# Designing a nanobody against a Cellulomonas marina sensory transduction regulator

The target is a sensory transduction regulator from Cellulomonas marina.

Target sequence: MARISTVSAEDVARSSDAVARSFVEESPAGWVSAELVYLELGKTGEMRAFTTGPDGRTVRVKMPMSTVDAFDSLRAAMFRPGEGAWFTATCRISAERRVSFNFDFDSEPAFSSEISLGHVLEEMQTYPRDDAHTPVWLADRLVAAREWEQRV

Starting nanobody, numbered sequentially rather than by an antibody scheme: QVQLVESGGGLVQPGGSLRLSCAASGFTYPFYVMGWYRQAPGKQRELVARFFSGGSTEYADSVKGRFTISGDNAKNTVYLQMNSLKPEDTAVYYCNAYELNFDGNATLVIYWGQGTQVTVSS

The two are predicted to dock like this:
């Protein structure tokens, strides 16, 4: 299938199932839908989880550690040599048992704190990208990170 | 609009056989993964079998050697042949399907059917 990359279908299926299942099993009950946001760059990550009840009220909840681990595994499973890994995943779980994911490979992840240049280097070491798959914001950060590394 | 339609459930005696079918419609591309899960009363939903678009399969240990998943990619249909059925196999069986699209940012959508009851009882 031309749209399917070289990633392992087995690993993607297992990891995506684990994200949804662990959240359903380990989060507080009583919601009808949920939105999970996971950001990673290098060895730093940020996660946000929200549940919406039958009355339409949305609350922020803690993402279970098992769900965080599953997102990390899913990121590794979706890595493509030369094309990198996604920076931001959004998982939506609905009452109709529909689960959907959106994976952003190119946009700068919206971390709440400034990302260190060391984390940018770590990202490229772990999940390398060729020039064609390196967005401008990341290329600029890499220039700054390599200059920083040379001065130390 | 994606729809998954299960069929083939029912009541069967221990040692008997059933064949479940799940037909998917509304997809633009062949499925990445289709599978069967089951949920017994008071228990969590559990994986039974997966059929991958490349032809490989995966089974829960509890059904290996008794159940066989197969698929027809041209029809977007998956089958579960269940032999040597036991009372412990009694559950609602759900079909699911994974749609993975790499056009632009990647999206993965997991669809579920409504379920079909399988009851193994003397």
């Amino acid at each position: 299938m031309a749209r399917i990359s070289t990633v392992s279908a087995e690993d993607v299926a297992r990891s995506s199932d684990a994200v949804a299942r662990s959240f359903v099993e380990e989060s507080p009950a009583g919601w009808v839908s949920a939105e999970l946001v996971y950001l990673e760059l290098g060895k730093t990550g940020e996660m946000r989880a929200f549940t919406t009840g039958p009355d339409g009220r949305t609350v922020r909840v803690k993402m279970p550690m098992s769900t965080v681990d599953a997102f990390d595994s899913l990121r590794a499973a979706m890595f493509r040599p030369g094309e990198g890994a996604w920076f931001t995943a959004t998982c939506r779980i609905s009452a109709e048992r529909r689960v959907s994911f959106n994976f952003d490979f190119d946009s700068e992840p919206a971390f709440s704190s400034e990302i260190s240049l060391g984390h940018v280097l770590e990202e490229m070491q772990t999940y390398p990208r060729d020039d064609a798959h390196t967005p401008v914001w990341l290329a600029d950060r890499l220039v700054a990170a390599r200059e920083w590394e040379q001065r130390v | 609009q994606v729809q998954l339609v299960e069929s083939g459930g029912g009541l069967v005696q221990p040692g008997g056989s059933l064949r479940l079918s799940c037909a998917a419609s509304g997809f633009t591309y062949p499925f990445y993964v289709m599978g069967w899960y089951r949920q017994a009363p008071g228990k969590q939903r559990e994986l039974v079998a997966r059929f991958f678009s490349g032809g490989s399969t995966e089974y829960a240990d509890s059904v290996k050697g008794r159940f066989t998943i197969s698929g027809d990619n041209a029809k977007n249909t998956v089958y579960l042949q269940m032999n040597s059925l036991k009372p412990e196999d009694t559950a609602v069986y759900y079909c699911n399907a994974y749609e993975l699209n790499f056009d632009g940012n990647a999206t993965l959508v997991i669809y579920w059917g409504q379920g079909t009851q399988v009851t193994v009882s003397s």

All structures and outcomes here are computed predictions, not laboratory measurements.

## Trial 1: R50→I and A106→F

Q: What do R50→I in CDR2 and A106→F in CDR3 do together?

A: The pair scores below the running best, still the starting design. Binder R50 touches target A13 and forms a salt bridge with D17, while isoleucine finds no lasting partner. Binder F106 keeps the backbone hydrogen bond to target F103 and adds contact with M78 and F105, but neighboring N105 loses its contacts. Either mutation could be responsible, and both are dropped.

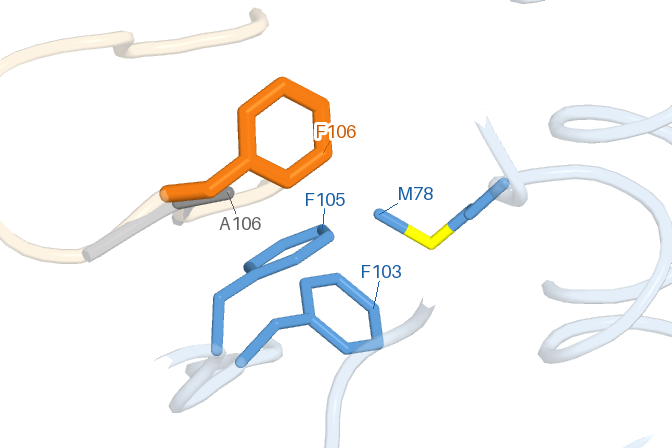
A106→F near target M78, F103 and F105, with the old side chain gray, the new one orange and target residues blue. Dashes in these pictures mark polar contacts in a single prediction; some don't hold up in repeat predictions, and the text doesn't count them.

## Trial 2: I110→S

Q: How does I110→S in CDR3 fare?

A: The predicted effect is negative. Binder I110 hydrogen-bonds backbone to backbone with V99 on a target strand, and rests its side chain against that valine. Serine keeps the backbone bond and adds another hydrogen bond, but gives up the nonpolar contact, which is probably worth more. I110 stays.

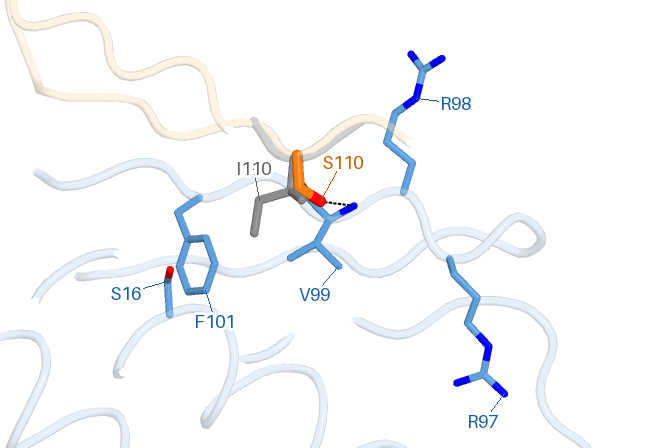
I110→S with target V99, F101 and their neighbors.

## Trial 3: N105→R

Q: What follows from N105→R in CDR3?

A: The modelled interface deteriorates. Binder N105 lies against target F103 and D104, whereas arginine only grazes F103 and forms no salt bridge with the aspartate. The compact asparagine seems to fit better, and it remains.

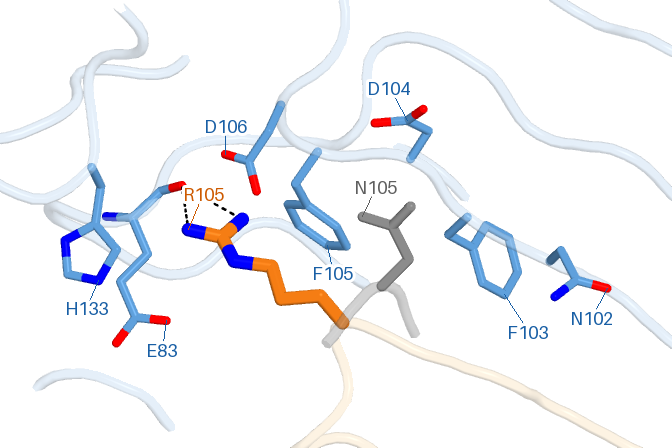
N105→R near target F103, D104 and D106.

## Trial 4: E58→Y, N101→D and V109→L

Q: What happens with E58→Y in CDR2, plus N101→D and V109→L in CDR3?

A: The design scores level with the running best and is not kept. Tyrosine loses binder E58's salt bridge to target R14, and binder position 101 has no steady contact either way. Binder L109 meets target E46, where valine touches R98 and S100. The nanobody sits in a different pose, so the tie says little about each mutation in the original one.

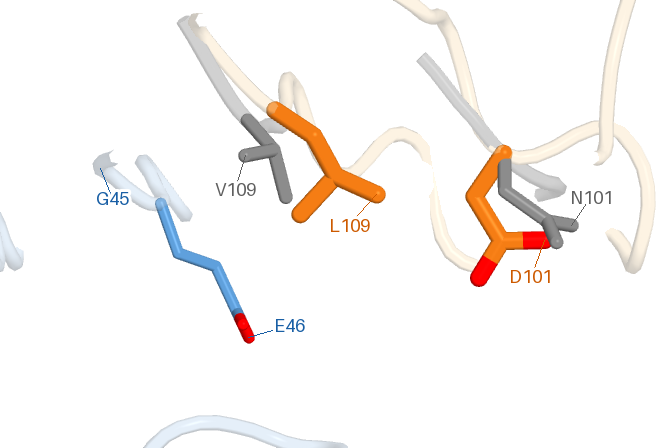
V109→L and N101→D with target G45 and E46, the old binder laid onto the new pose.

## Trial 5: V33→Y and D103→Q

Q: How do V33→Y in CDR1 and D103→Q in CDR3 work out?

A: They are computed to be strongly unfavorable, with no reliable placement of the nanobody. Binder V33 just brushes A9 and A13 on a target helix, and binder D103 has no regular partner. Tyrosine may be too bulky so near the helix, though the pair cannot be separated. Both are discarded.

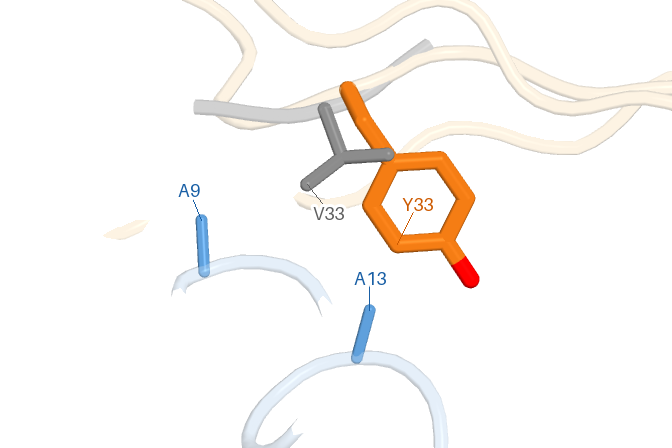
V33→Y beside target A9 and A13.

## Trial 6: A106→S

Q: What does A106→S do in CDR3?

A: It scores below the running best, so alanine stays. Serine preserves the backbone bond and contact with target F103, and also reaches F105. Small gains appear elsewhere, but binder N105 loses target F103 and D104, as in trial 1. A hydroxyl may suit these aromatic surroundings poorly, or it may unsettle the loop.

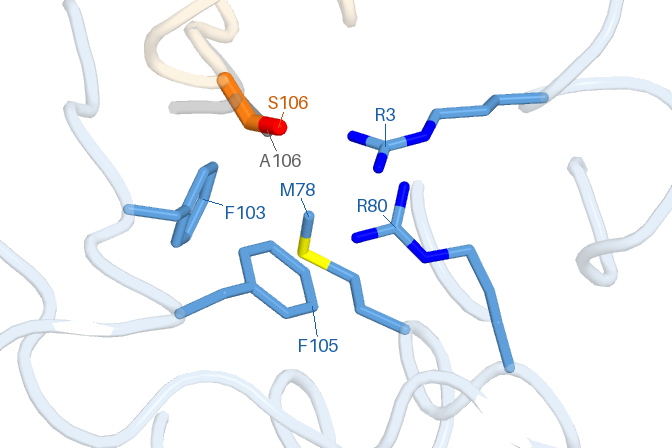
A106→S near target M78, F103 and F105.

## Trial 7: F52→V, Y98→W and V109→I

Q: What comes of F52→V in CDR2 with Y98→W and V109→I in CDR3?

A: The predicted effect is negative, and none is retained. Binder F52 covers target A9 and E10, while valine reaches only A9. Binder W98 extends from target A13 to S16 and D17, and binder I109 keeps target S100 but loses R98. Reduced cover of the helix at position 52 is one plausible cost among these changes.

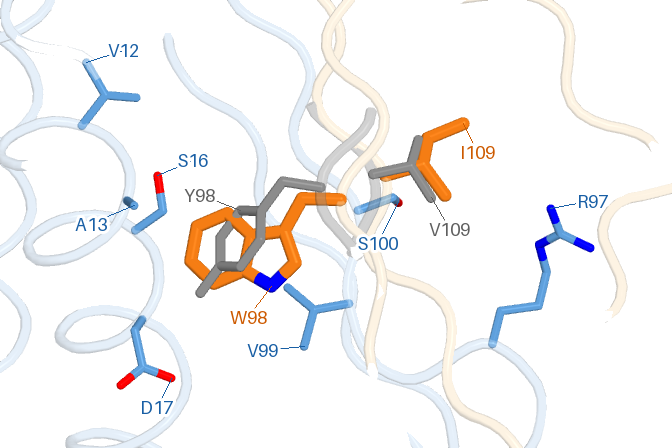
Y98→W and V109→I near target A13, S16, D17 and S100.

## Trial 8: P30→D

Q: What is the effect of P30→D in CDR1?

A: It is computed to be unfavorable, and proline remains. Neither residue holds a contact with the target, so the contacts do not explain the result.

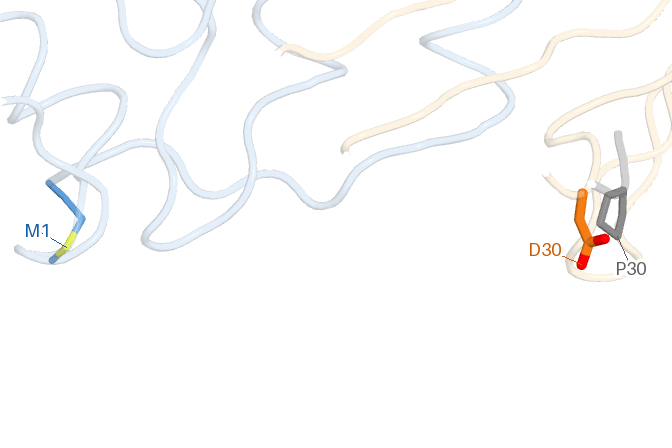
P30→D with target M1.

## Trial 9: P30→F, Y32→F and R50→N

Q: How do P30→F and Y32→F in CDR1 combine with R50→N in CDR2?

A: The modelled interface is about as good as before, and the running best stands. Binder position 30 stays clear of the target, and F32 touches target A9 and V12 as tyrosine does. Asparagine gives up binder R50's contact with target A13 and its salt bridge to D17, but also removes a positive charge near target R14. Gains and losses may cancel.

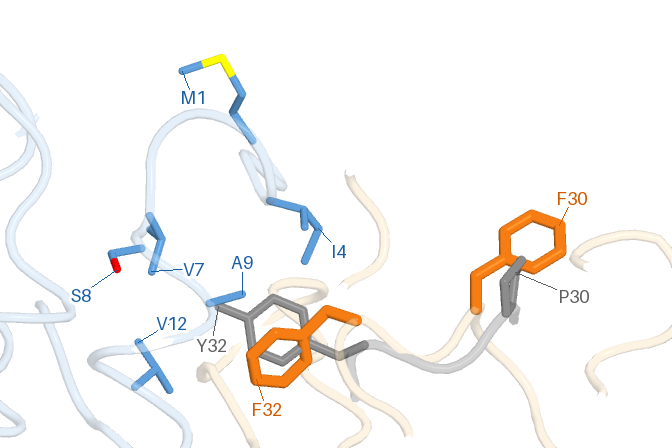
Y32→F and P30→F near target I4, A9 and V12.

## Trial 10: Y29→I

Q: Where does Y29→I in CDR1 leave the design?

A: The predicted effect is neutral, and the mutation is not adopted. Neither side chain engages the target steadily. Binder V109 loses touch with target R98 at no evident cost.

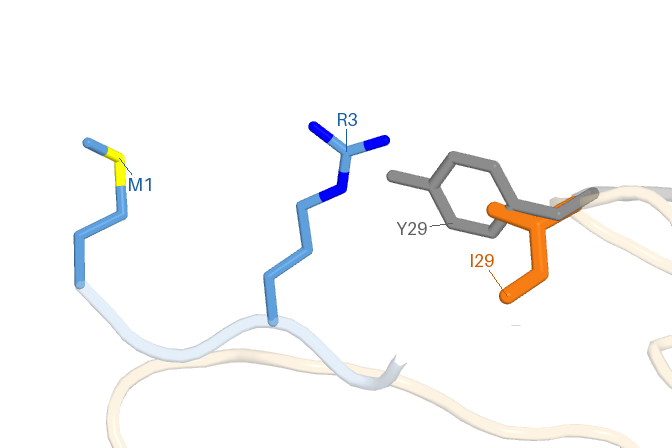
Y29→I with target M1 and R3.

## Trial 11: L108→W, V109→H and I110→D

Q: What happens when CDR3 takes L108→W, V109→H and I110→D?

A: The design scores far below the running best, has no dependable pose and is set aside. The original binder residues run along the target strand, with L108 backbone-bonded to F101 and I110 to V99, and both side chains resting on those partners. Added bulk and a charge in this nonpolar setting could disrupt the pairing, though no single mutation can be blamed.

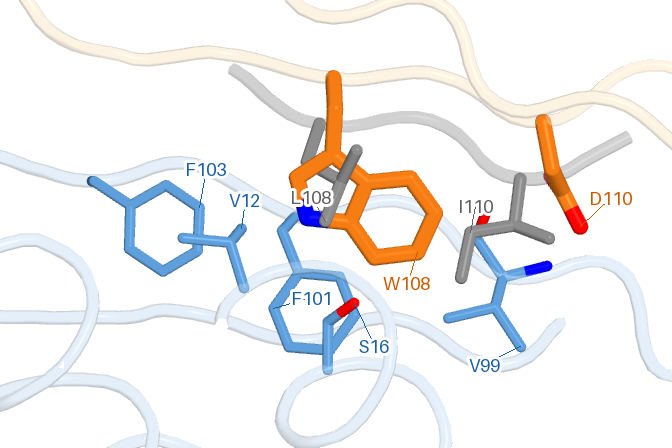
L108→W and I110→D near target V99, F101 and F103.

## Trial 12: D103→E

Q: How does D103→E in CDR3 compare?

A: It scores about the same, so aspartate stays. Neither acid has a steady target partner. Binder Y32 gains a hydrogen bond to the backbone of target V7, without a clear benefit.

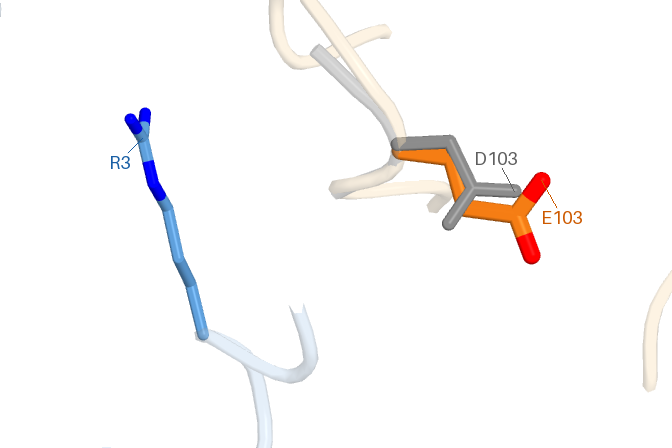
D103→E with target R3.

## Trial 13: L100→R

Q: What does L100→R bring to CDR3?

A: The modelled interface deteriorates sharply, and the complex no longer settles into a trustworthy arrangement. Binder L100 makes a hydrophobic contact with target I4. A long, charged side chain is probably hard to accommodate there, and leucine is retained.

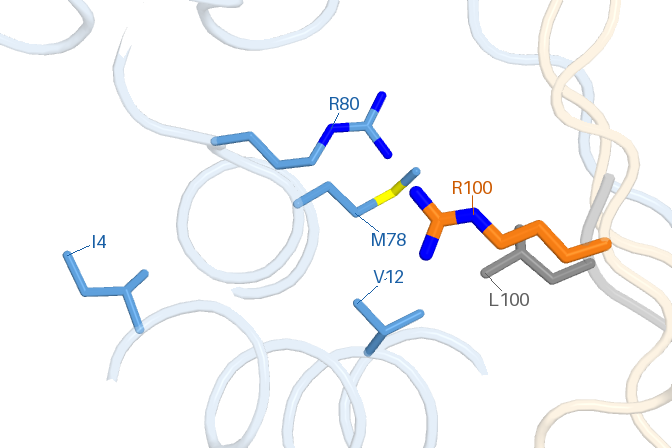
L100→R among target I4, V12, M78 and R80.

## Trial 14: V109→L

Q: What does V109→L in CDR3 do alone?

A: It is computed to be neutral and is not carried forward. Leucine keeps contact with target S100 and loses R98. Side chains alternate direction along a strand, so position 109 likely faces away from the nonpolar patch its neighbors use, which could explain the tolerance.

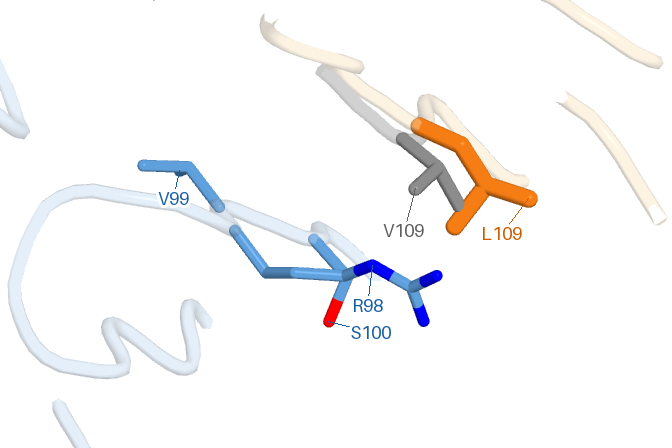
V109→L beside target R98, V99 and S100.

## Trial 15: F52→Y and Y98→F

Q: How do F52→Y in CDR2 and Y98→F in CDR3 fare?

A: The modelled interface improves, and this becomes the running best. Binder Y52 still covers target A9 and E10, and binder F98 still meets A13. In the framework, Y37 gains a hydrogen bond to target D17, although that bond also appears in the lower-scoring trial 7. A hydroxyl may sit better near the glutamate than near the alanine, but neither swap is tested alone.

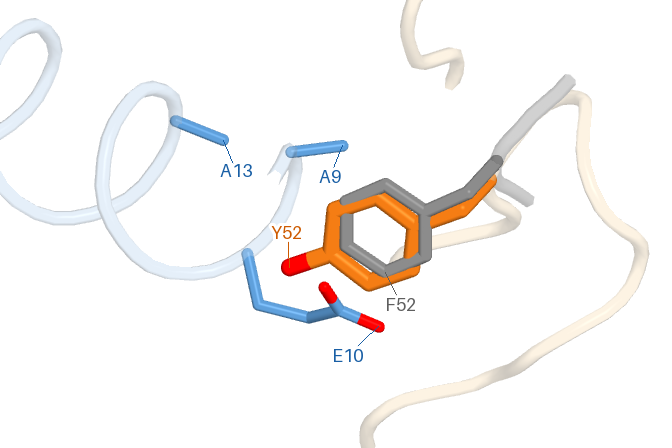
F52→Y against target A9, E10 and A13.

## Trial 16: Y32→F

Q: What is the result of Y32→F alone in CDR1?

A: The predicted effect is positive, and the mutation joins the running best. Phenylalanine keeps target A9 and V12 and adds I4. Elsewhere, binder F98 gains contact with target D17, and binder L100 with I4. Removing the hydroxyl plausibly suits this nonpolar patch. The same mutation is part of the tie in trial 9, where its companions or the different background may mask a benefit.

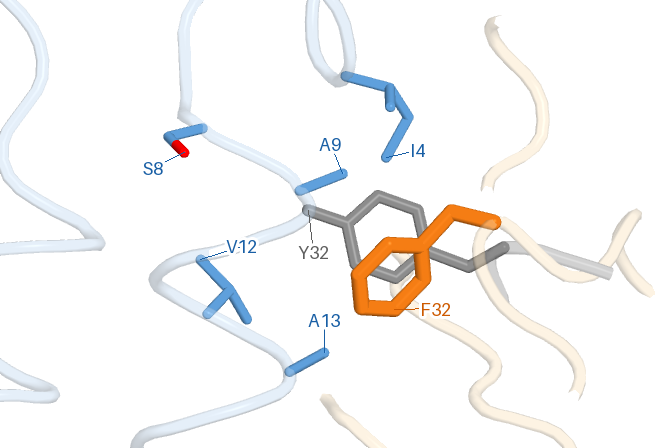
Y32→F near target I4, A9 and V12.

## Trial 17: F31→I, F102→W and V109→T

Q: What follows from F31→I in CDR1 with F102→W and V109→T in CDR3?

A: The design scores above the running best and replaces it. Binder position 31 has no steady contact, and T109 touches target R98 as valine does. Binder W102 keeps target V7, M78 and R80 but loses R3, while binder N105 gains a hydrogen bond to the backbone of target F105. The larger ring may fill its site better, though the credit belongs to the group.

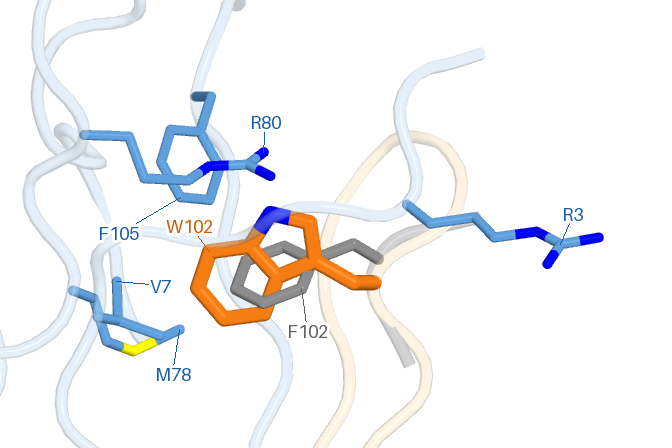
F102→W among target V7, M78, R80 and F105.

## Trial 18: Y52→K

Q: What does Y52→K do in CDR2?

A: It is computed to be strongly unfavorable, so tyrosine stays. Lysine still touches target A9 and E10 and forms a salt bridge with E10, but loses tyrosine's contact with A13. The new charge pair apparently cannot replace a broad ring lying on the helix.

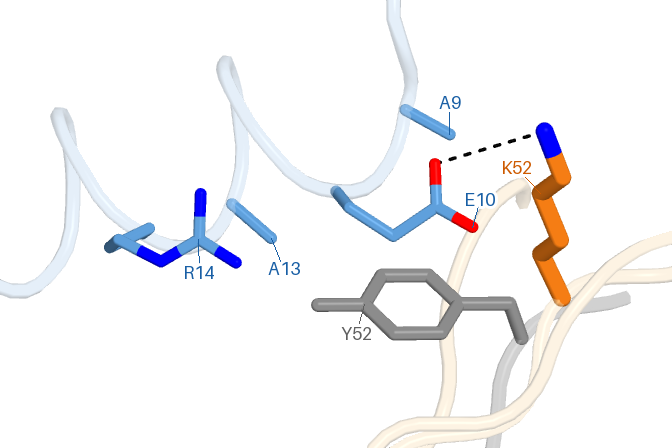
Y52→K beside target A9, E10, A13 and R14.

## The final design

The overall best comes from trial 17 and carries F31→I, Y32→F, F52→Y, Y98→F, F102→W and V109→T. It scores far above the starting design, and its interface is predicted with confidence.

Final sequence: QVQLVESGGGLVQPGGSLRLSCAASGFTYPIFVMGWYRQAPGKQRELVARFYSGGSTEYADSVKGRFTISGDNAKNTVYLQMNSLKPEDTAVYYCNAFELNWDGNATLTIYWGQGTQVTVSS

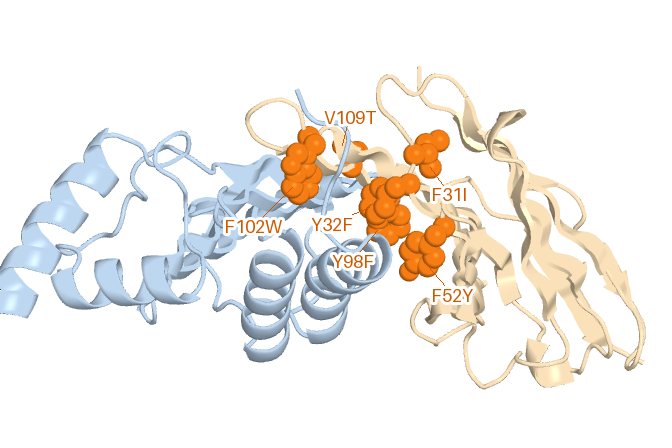
The whole final complex, with the target pale blue, the binder pale orange and side chains that differ from the start as orange spheres.

## What this target wants from a binder

The predictions favor a CDR3 that pairs with the target's strand. Binder A106, L108, I110 and framework W112 make backbone hydrogen bonds to target F103, F101, V99 and R97, respectively. The preferred residues are alanine at 106, nonpolar side chains at 108 and 110, and a compact asparagine at 105. Position 109 is more permissive.

On the helix, the predictions favor aromatic rings over target A9, V12 and A13, supplied by binder F32, Y52 and F98. Nearby, binder position 100 does far better as leucine than as arginine, and W102 lies against target V7, M78 and R80. Binder Y37 and R50 make polar contacts with target D17, S56 with E10, and E58 with R14, though neither salt bridge is shown to be essential.

The models argue against charge at binder positions 52 and 100, serine at 106 or 110, arginine at 105 and aspartate at 30. Bulk at 33 and wholesale changes to 108–110 also look risky, on the evidence of combined mutations. At this site, an extra hydrogen bond or salt bridge is not predicted to repay the loss of a well-placed nonpolar surface.